User: Which surface of this bacterial 2Fe-2S ferredoxin-type domain-containing protein does the nanobody cover?

Target: MAVLHVTDRDGRNHTLEGAEGWRVMEILRDHGVGVEGICGGACDCATCHVIVAPDWAGRLHPAREDELLKLDELPAIEATSRLSCQILWEEALDGLTLTLAEVN

Starting nanobody: QVQLVETGGGLVQPGGSLRLSCTASGFTISNAFMRWVRQAPGKGLEWLSGISRYEGKITYADSVKGRFTISRDNAKNTLYLQMNSLQPDDTAVYFCAAMTMVEVGDGGGSLLEVYWGQGTQVTVSS

The two are predicted to dock like this:
């Protein structure tokens, strides 16, 4: 059973069951963790901004240019910043660890 | 080793113009996403404009579109912001920032490196 580890904006830890082929943003939203408002998953919503644990950053597919463009528009980003709508869940990501970034 | 130095700030009257410069050292600006961000007194950071790496796709925040123009001179490794029709609510510290991406390890993942200048003050006042 593949799981996602999330620290939310209040510092609370969650262990969420992933669903193959779902976007990480959808997994978060389905469990009611930290995704407020409506985000369509098209790289246009700051609420998808997550900080991936350093041990995991190199195991994700590289961010595409469209993702980088949107990340660049965020006022504050970190070394392992990604948009959760651009991370597709797969069983190999069992244990993926991330923190929800602050929303402006 | 990496450094961004903003210049060109100062005091200007409403309706006036200023050109900010940001000279980079330690990296080539055409390999980075370059941007201008400002912070007004007592407020958070506001992204204003950016130029993407390589092709140089330009974007603007709605608040400055039509008044501000971002550009870069790759030969001088310098980013510019031309600011026209300045108003008192444009008063802020203006920062140049750069984002680069480094592919990591055996997975091909992405690490971002973000560099900030120290900022230059722009004050719009009569």
């Amino acid at each position: 059973m593949a799981v996602l580890h999330v620290t939310d904006r209040d510092g609370r830890n969650h262990t969420l069951e992933g669903a193959e082929g779902w976007r990480v943003m959808e997994i978060l939203r389905d469990h009611g963790v930290g995704v407020e408002g409506i985000c369509g998953g098209a790289c246009d919503c700051a609420t998808c901004h997550v900080i991936v644990a350093p041990d995991w950053a190199g195991r994700l597919h590289p961010a595409r240019e469209d993702e980088l463009l949107k990340l660049d528009e965020l006022p504050a980003i970190e070394a392992t910043s990604r948009l959760s709508c651009q991370i597709l869940w797969e069983e190999a990501l069992d244990g993926l660890t991330l923190t929800l970034a602050e929303v402006n | 080793q990496v450094q961004l130095v903003e210049t060109g700030g100062g005091l200007v009257q409403p309706g006036g113009s200023l050109r900010l410069s940001c000279t980079a050292s330690g990296f080539t600006i055409s390999n980075a996403f370059m941007r201008w961000v400002r912070q007004a007194p007592g407020k958070g950071l506001e992204w204003l404009s950016g130029i993407s790496r390589y092709e140089g796709k330009i974007t603007y925040a709605d608040s400055v579109k039509g008044r501000f123009t971002i550009s870069r001179d790759n030969a001088k490794n310098t980013l510019y912001l031309q600011m026209n029709s300045l108003q008192p609510d444009d008063t802020a510290v203006y920062f140049c920032a750069a984002m680069t991406m480094v592919e990591v390890g055996d997975g091909g993942g992405s690490l971002l490196e973000v560099y900030w200048g120290q900022g230059t003050q722009v004050t719009v006042s009569s």

Reply: It covers an acidic helical stretch and its flanking loops, where the target's Glu65, Asp72 and Glu73 lie among nonpolar Leu68, Leu69, Ile77 and Ala79. Numbering is sequential along each chain, with no antibody scheme. All structures and outcomes here are computed, not measured.

User: What does the swap L111T do?

Reply: It is predicted to be neutral, so the starting design stays. Leucine and threonine at this CDR3 position both only graze the target's Ala57, Ala79 and Thr80, so there is probably little to lose.

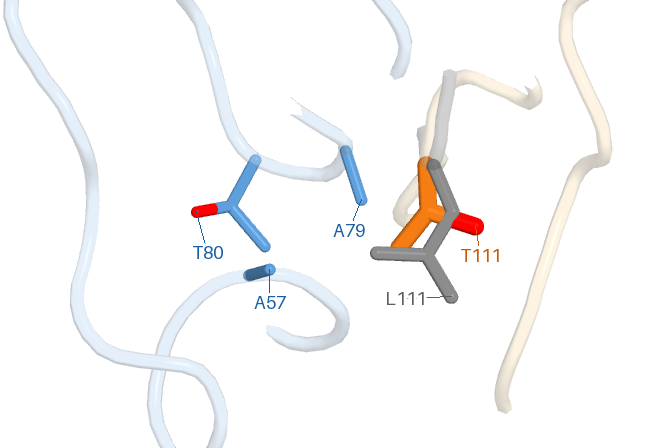
L111T near target Ala57, Ala79 and Thr80, with the old side chain gray, the new one orange and target residues blue. Only one of the repeated predictions is pictured each time, with dashes for its possible hydrogen bonds; the text goes by what most predictions agree on, which may be fewer bonds.

User: And F33E+M99Y+S110I?

Reply: A large predicted loss, with no reliable pose. The binder's Phe33 and Met99 originally rest against target Leu68 and Asp72. Glutamate may repel Asp72 and tyrosine may crowd the patch, but neither effect can be separated from that of S110I.

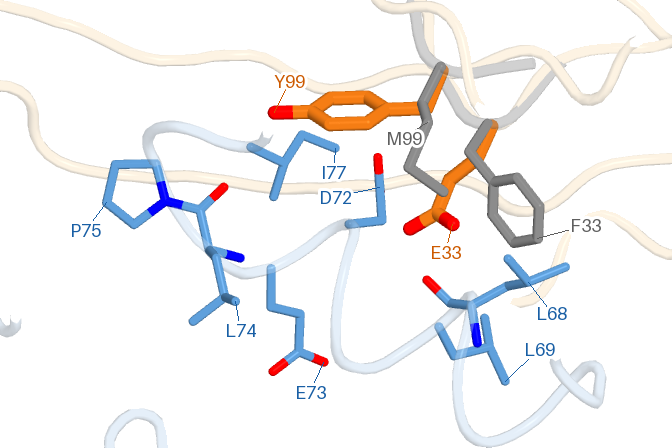
F33E+M99Y overlaid on the earlier pose, near target Leu68, Leu69, Asp72 and Ile77.

User: What about S110F alone?

Reply: It is predicted to be harmless, but is not kept. Serine's hydrogen bond to the target's Ala63 backbone gives way to ring contacts with Pro62, Ala63 and Leu68, while binder Gly109 loses its bond to target Leu60. These changes may cancel.

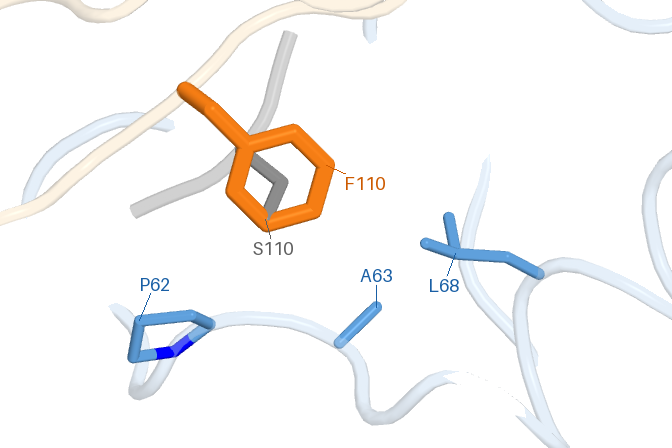
S110F beside target Pro62, Ala63 and Leu68.

User: How does M34Q+S52I+L112N fare?

Reply: It ranks far worse and cannot be placed reliably. The binder's Met34 and Ser52 hardly reach the target, whereas Leu112 lies against target Ala79 and pairs with its backbone. That makes the polar Asn112 a suspect, though this round does not isolate it.

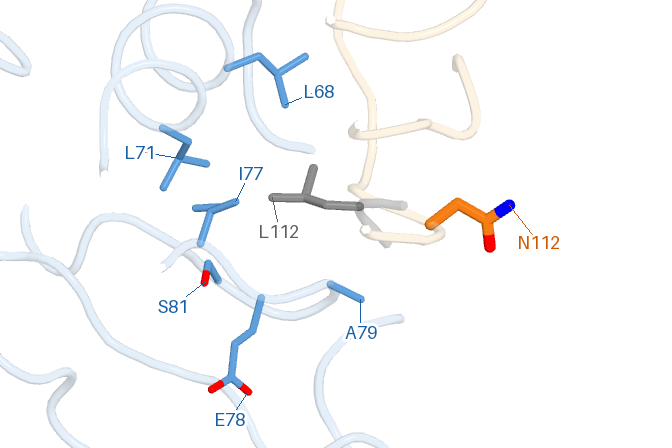
L112N near target Leu68, Ile77 and Ala79.

User: What happens with E103M+L112F+V114T?

Reply: The modelled interaction gets much weaker, leaving the pose uncertain. Binder Glu103 is peripheral, but Leu112 and Val114 cover target Ala79 and Ile77. A bulky ring and a more polar threonine may fit this nonpolar patch poorly.

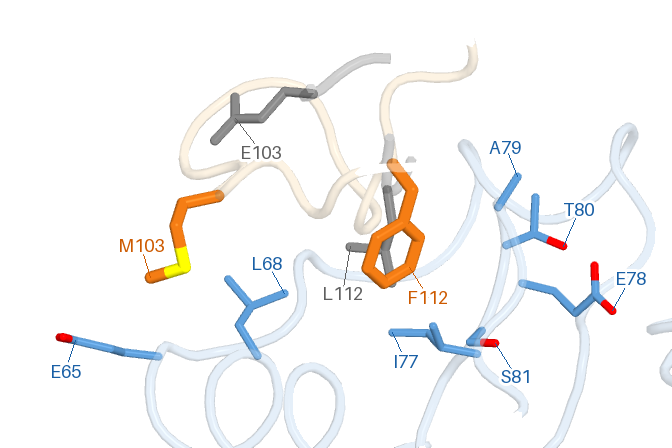
E103M+L112F with target Glu65, Leu68, Ile77 and Ala79.

User: And R35Y+G107A?

Reply: The pair is predicted to be strongly deleterious, with no dependable pose. Binder Gly107 makes little contact, but Arg35 in CDR1 forms a salt bridge with target Asp72 and hydrogen bonds to the backbone of Asp72 and Leu74. Losing its charge is the likelier cause.

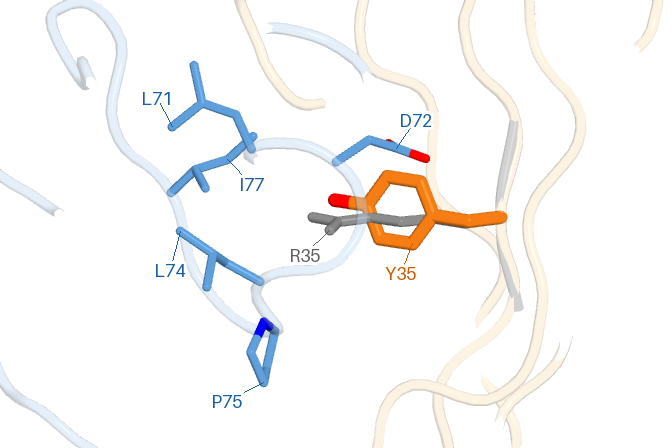
R35Y overlaid on the earlier pose, near target Asp72 and Leu74.

User: What does R35N do?

Reply: It also ranks far worse, without a reliable pose. This round isolates binder Arg35. Asparagine can form hydrogen bonds, but being short and neutral, it probably cannot replace the link to target Asp72.

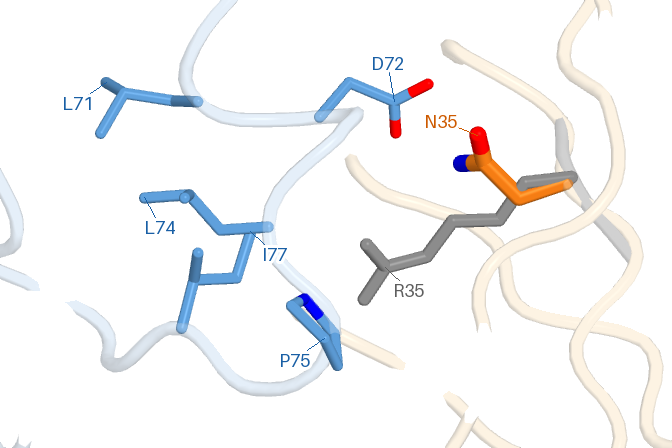
R35N overlaid on the earlier pose, near target Asp72 and Leu74.

User: How about F33I+M34L+T59K?

Reply: A predicted gain, making this the best design so far. Binder Ile33 retains phenylalanine's contacts with target Leu68, Leu69 and Asp72, and position 34 stays marginal. In CDR2, threonine only skims target Glu73, whereas Lys59 forms a salt bridge with it and leans on Leu69, despite the target's positive Lys70 nearby. That pairing plausibly helps, but no swap is tested alone.

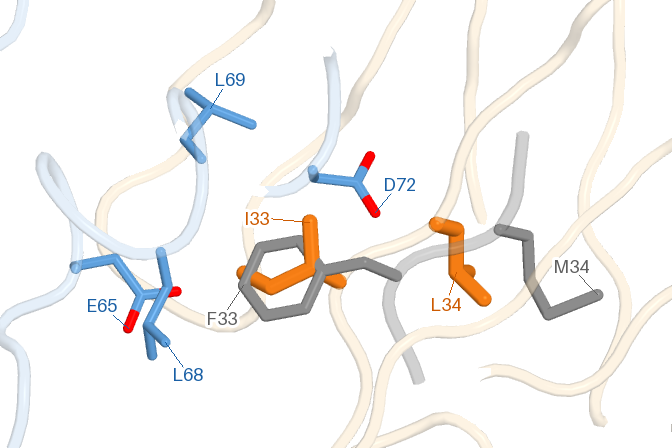
F33I+M34L beside target Glu65, Leu68, Leu69 and Asp72.

User: What does L112D do to that design?

Reply: It is predicted to be very harmful, and no pose is trustworthy. Leucine's hydrogen bond to target Ala79 uses the backbone, yet the side chain evidently matters. Aspartate probably sacrifices nonpolar contact while bringing negative charge to an acidic surface.

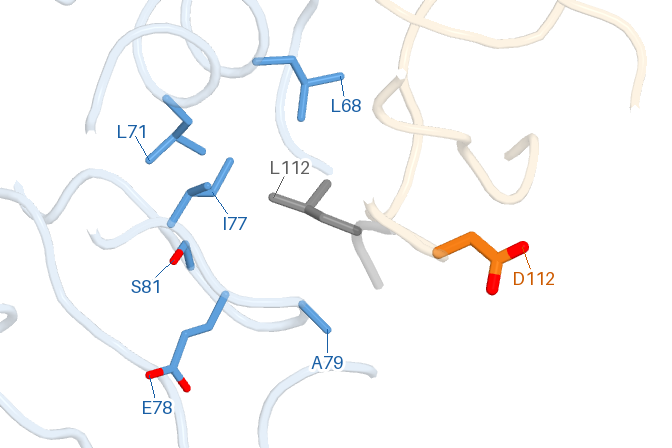
L112D near target Ile77, Glu78 and Ala79.

User: And S52G+K59T+G107Y?

Reply: It ranks worse and is dropped. Binder Tyr107 gains contact with target Arg59, but Thr59 gives up the salt bridge to target Glu73, and binder positions 52 and 54 lose their hold on target Glu65. The CDR2 losses may outweigh the new contact.

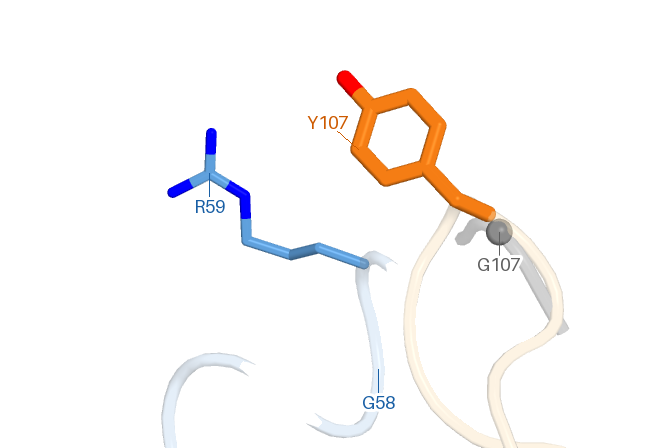
G107Y beside target Gly58 and Arg59.

User: What comes of G107R+L111I?

Reply: The modelled interaction gets stronger, and both swaps carry forward. Where glycine scarcely meets the target, Arg107 lies along its Arg59 and His61, hydrogen bonds to both and forms a salt bridge with Glu90. Binder position 111 contacts target Ala79 before and after, so arginine is the likelier contributor, though it is not isolated.

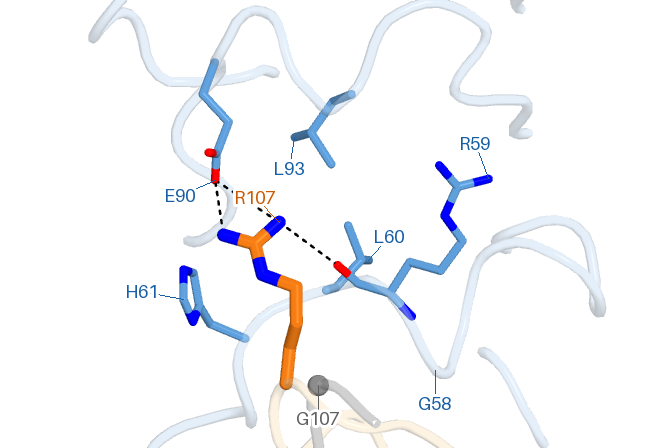
G107R with target Arg59, His61 and Glu90.

User: How does R35Q+K57N compare?

Reply: A large predicted loss, with no credible placement. Binder Arg35 and Lys57 form salt bridges with target Asp72 and Asp66, respectively. Neutral amides cannot preserve that charge pairing, which probably explains the result.

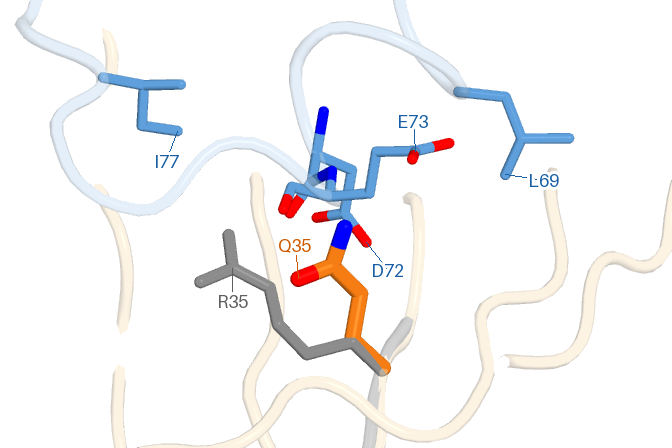
R35Q overlaid on the earlier pose, near target Asp72 and Glu73.

User: What about V114F?

Reply: It is predicted to be beneficial and joins the best design so far. Valine by now only brushes target Ile77, while phenylalanine rests against Ile77 and Glu78, and binder Leu112 also meets Ile77. Fuller coverage of this loop seems to outweigh contacts lost at binder Arg107 and Ile111.

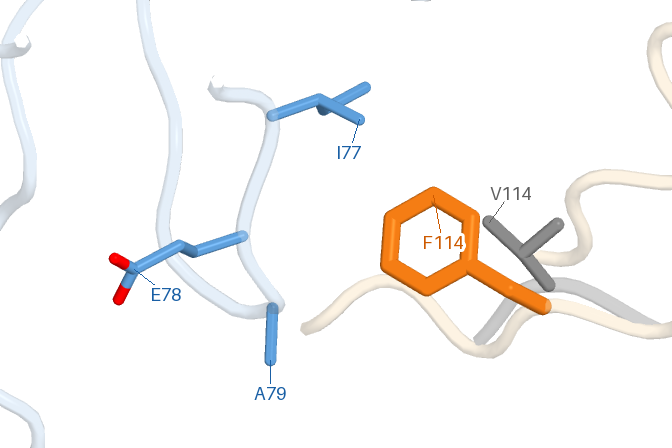
V114F beside target Ile77, Glu78 and Ala79.

User: And R35Y by itself?

Reply: It ranks far worse, and its pose is unresolved. Tyrosine offers bulk and a hydroxyl but cannot reproduce arginine's salt bridge to target Asp72, again suggesting a need for positive charge.

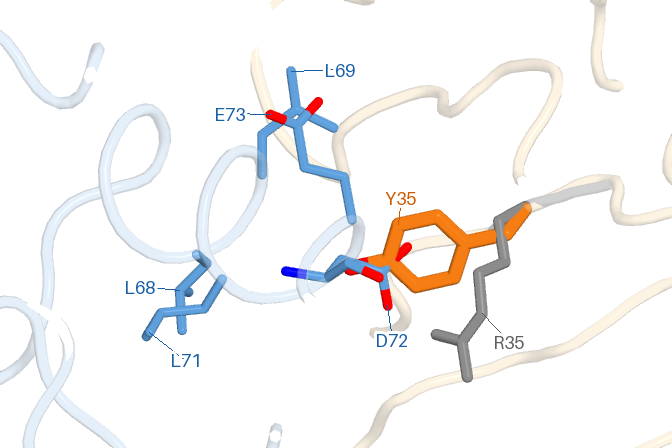
R35Y overlaid on the earlier pose, near target Leu69, Asp72 and Glu73.

User: What does Y54K+K59Y do?

Reply: The modelled interaction gets much weaker. Binder Tyr54 presses against target Glu65 and bonds to it through the backbone, whereas Lys54 hardly reaches it. Binder Tyr59 keeps contact with target Leu69 but lacks lysine's charge, and binder Lys57 loses its packing against target Asp66. Either swap could be responsible.

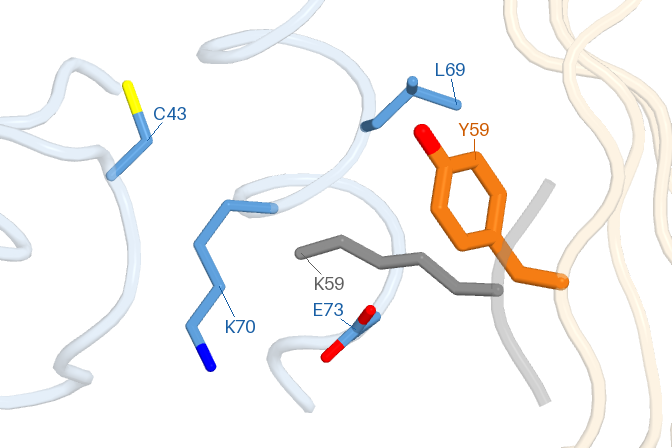
K59Y near target Leu69, Lys70 and Glu73.

User: And I111V?

Reply: It ranks about the same, so isoleucine stays. Both side chains only skirt target Ala57, Ala79 and Thr80, consistent with a tolerant edge position.

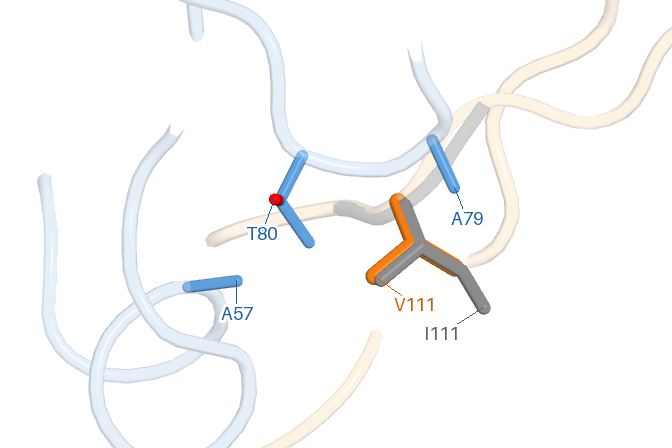
I111V near target Ala57, Ala79 and Thr80.

User: Which design is best overall, and what does this target want?

Reply: The best carries F33I+M34L+T59K+G107R+L111I+V114F and ranks far better than the start in the predictions.

Its sequence: QVQLVETGGGLVQPGGSLRLSCTASGFTISNAILRWVRQAPGKGLEWLSGISRYEGKIKYADSVKGRFTISRDNAKNTLYLQMNSLQPDDTAVYFCAAMTMVEVGDRGGSILEFYWGQGTQVTVSS

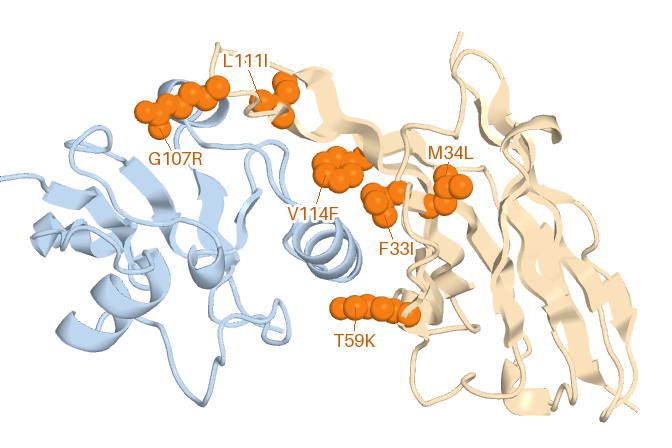
The whole final complex, with the target pale blue, the binder pale orange and side chains that differ from the start as orange spheres.

The predictions favor long, positive side chains facing the target's acids: binder Arg35 with Asp72, Arg53 with Glu65, Lys57 with Asp66 and Arg107 with Glu90. The evidence is firmest for Arg35. Binder Lys59 also appears useful against target Leu69, although its salt bridge to Glu73 is absent from the final model.

They also favor nonpolar cover, with binder Ile33, Met99 and Met101 over target Leu68, and Leu112 and the aromatic Phe114 along the target loop from Ile77 to Ala79. Binder Ser52 and Tyr54 hold target Glu65, while Gly109 and Leu112 pair with the backbone of target Leu60 and Ala79. Binder positions 110 and 111 tolerate the single swaps tried.

The predictions argue against neutral replacements for binder Arg35 and an acid at 112. Less certainly, because these swaps come in combinations, they disfavor an acid at 33, asparagine or phenylalanine at 112, and replacing the binder's Tyr54 or Lys59.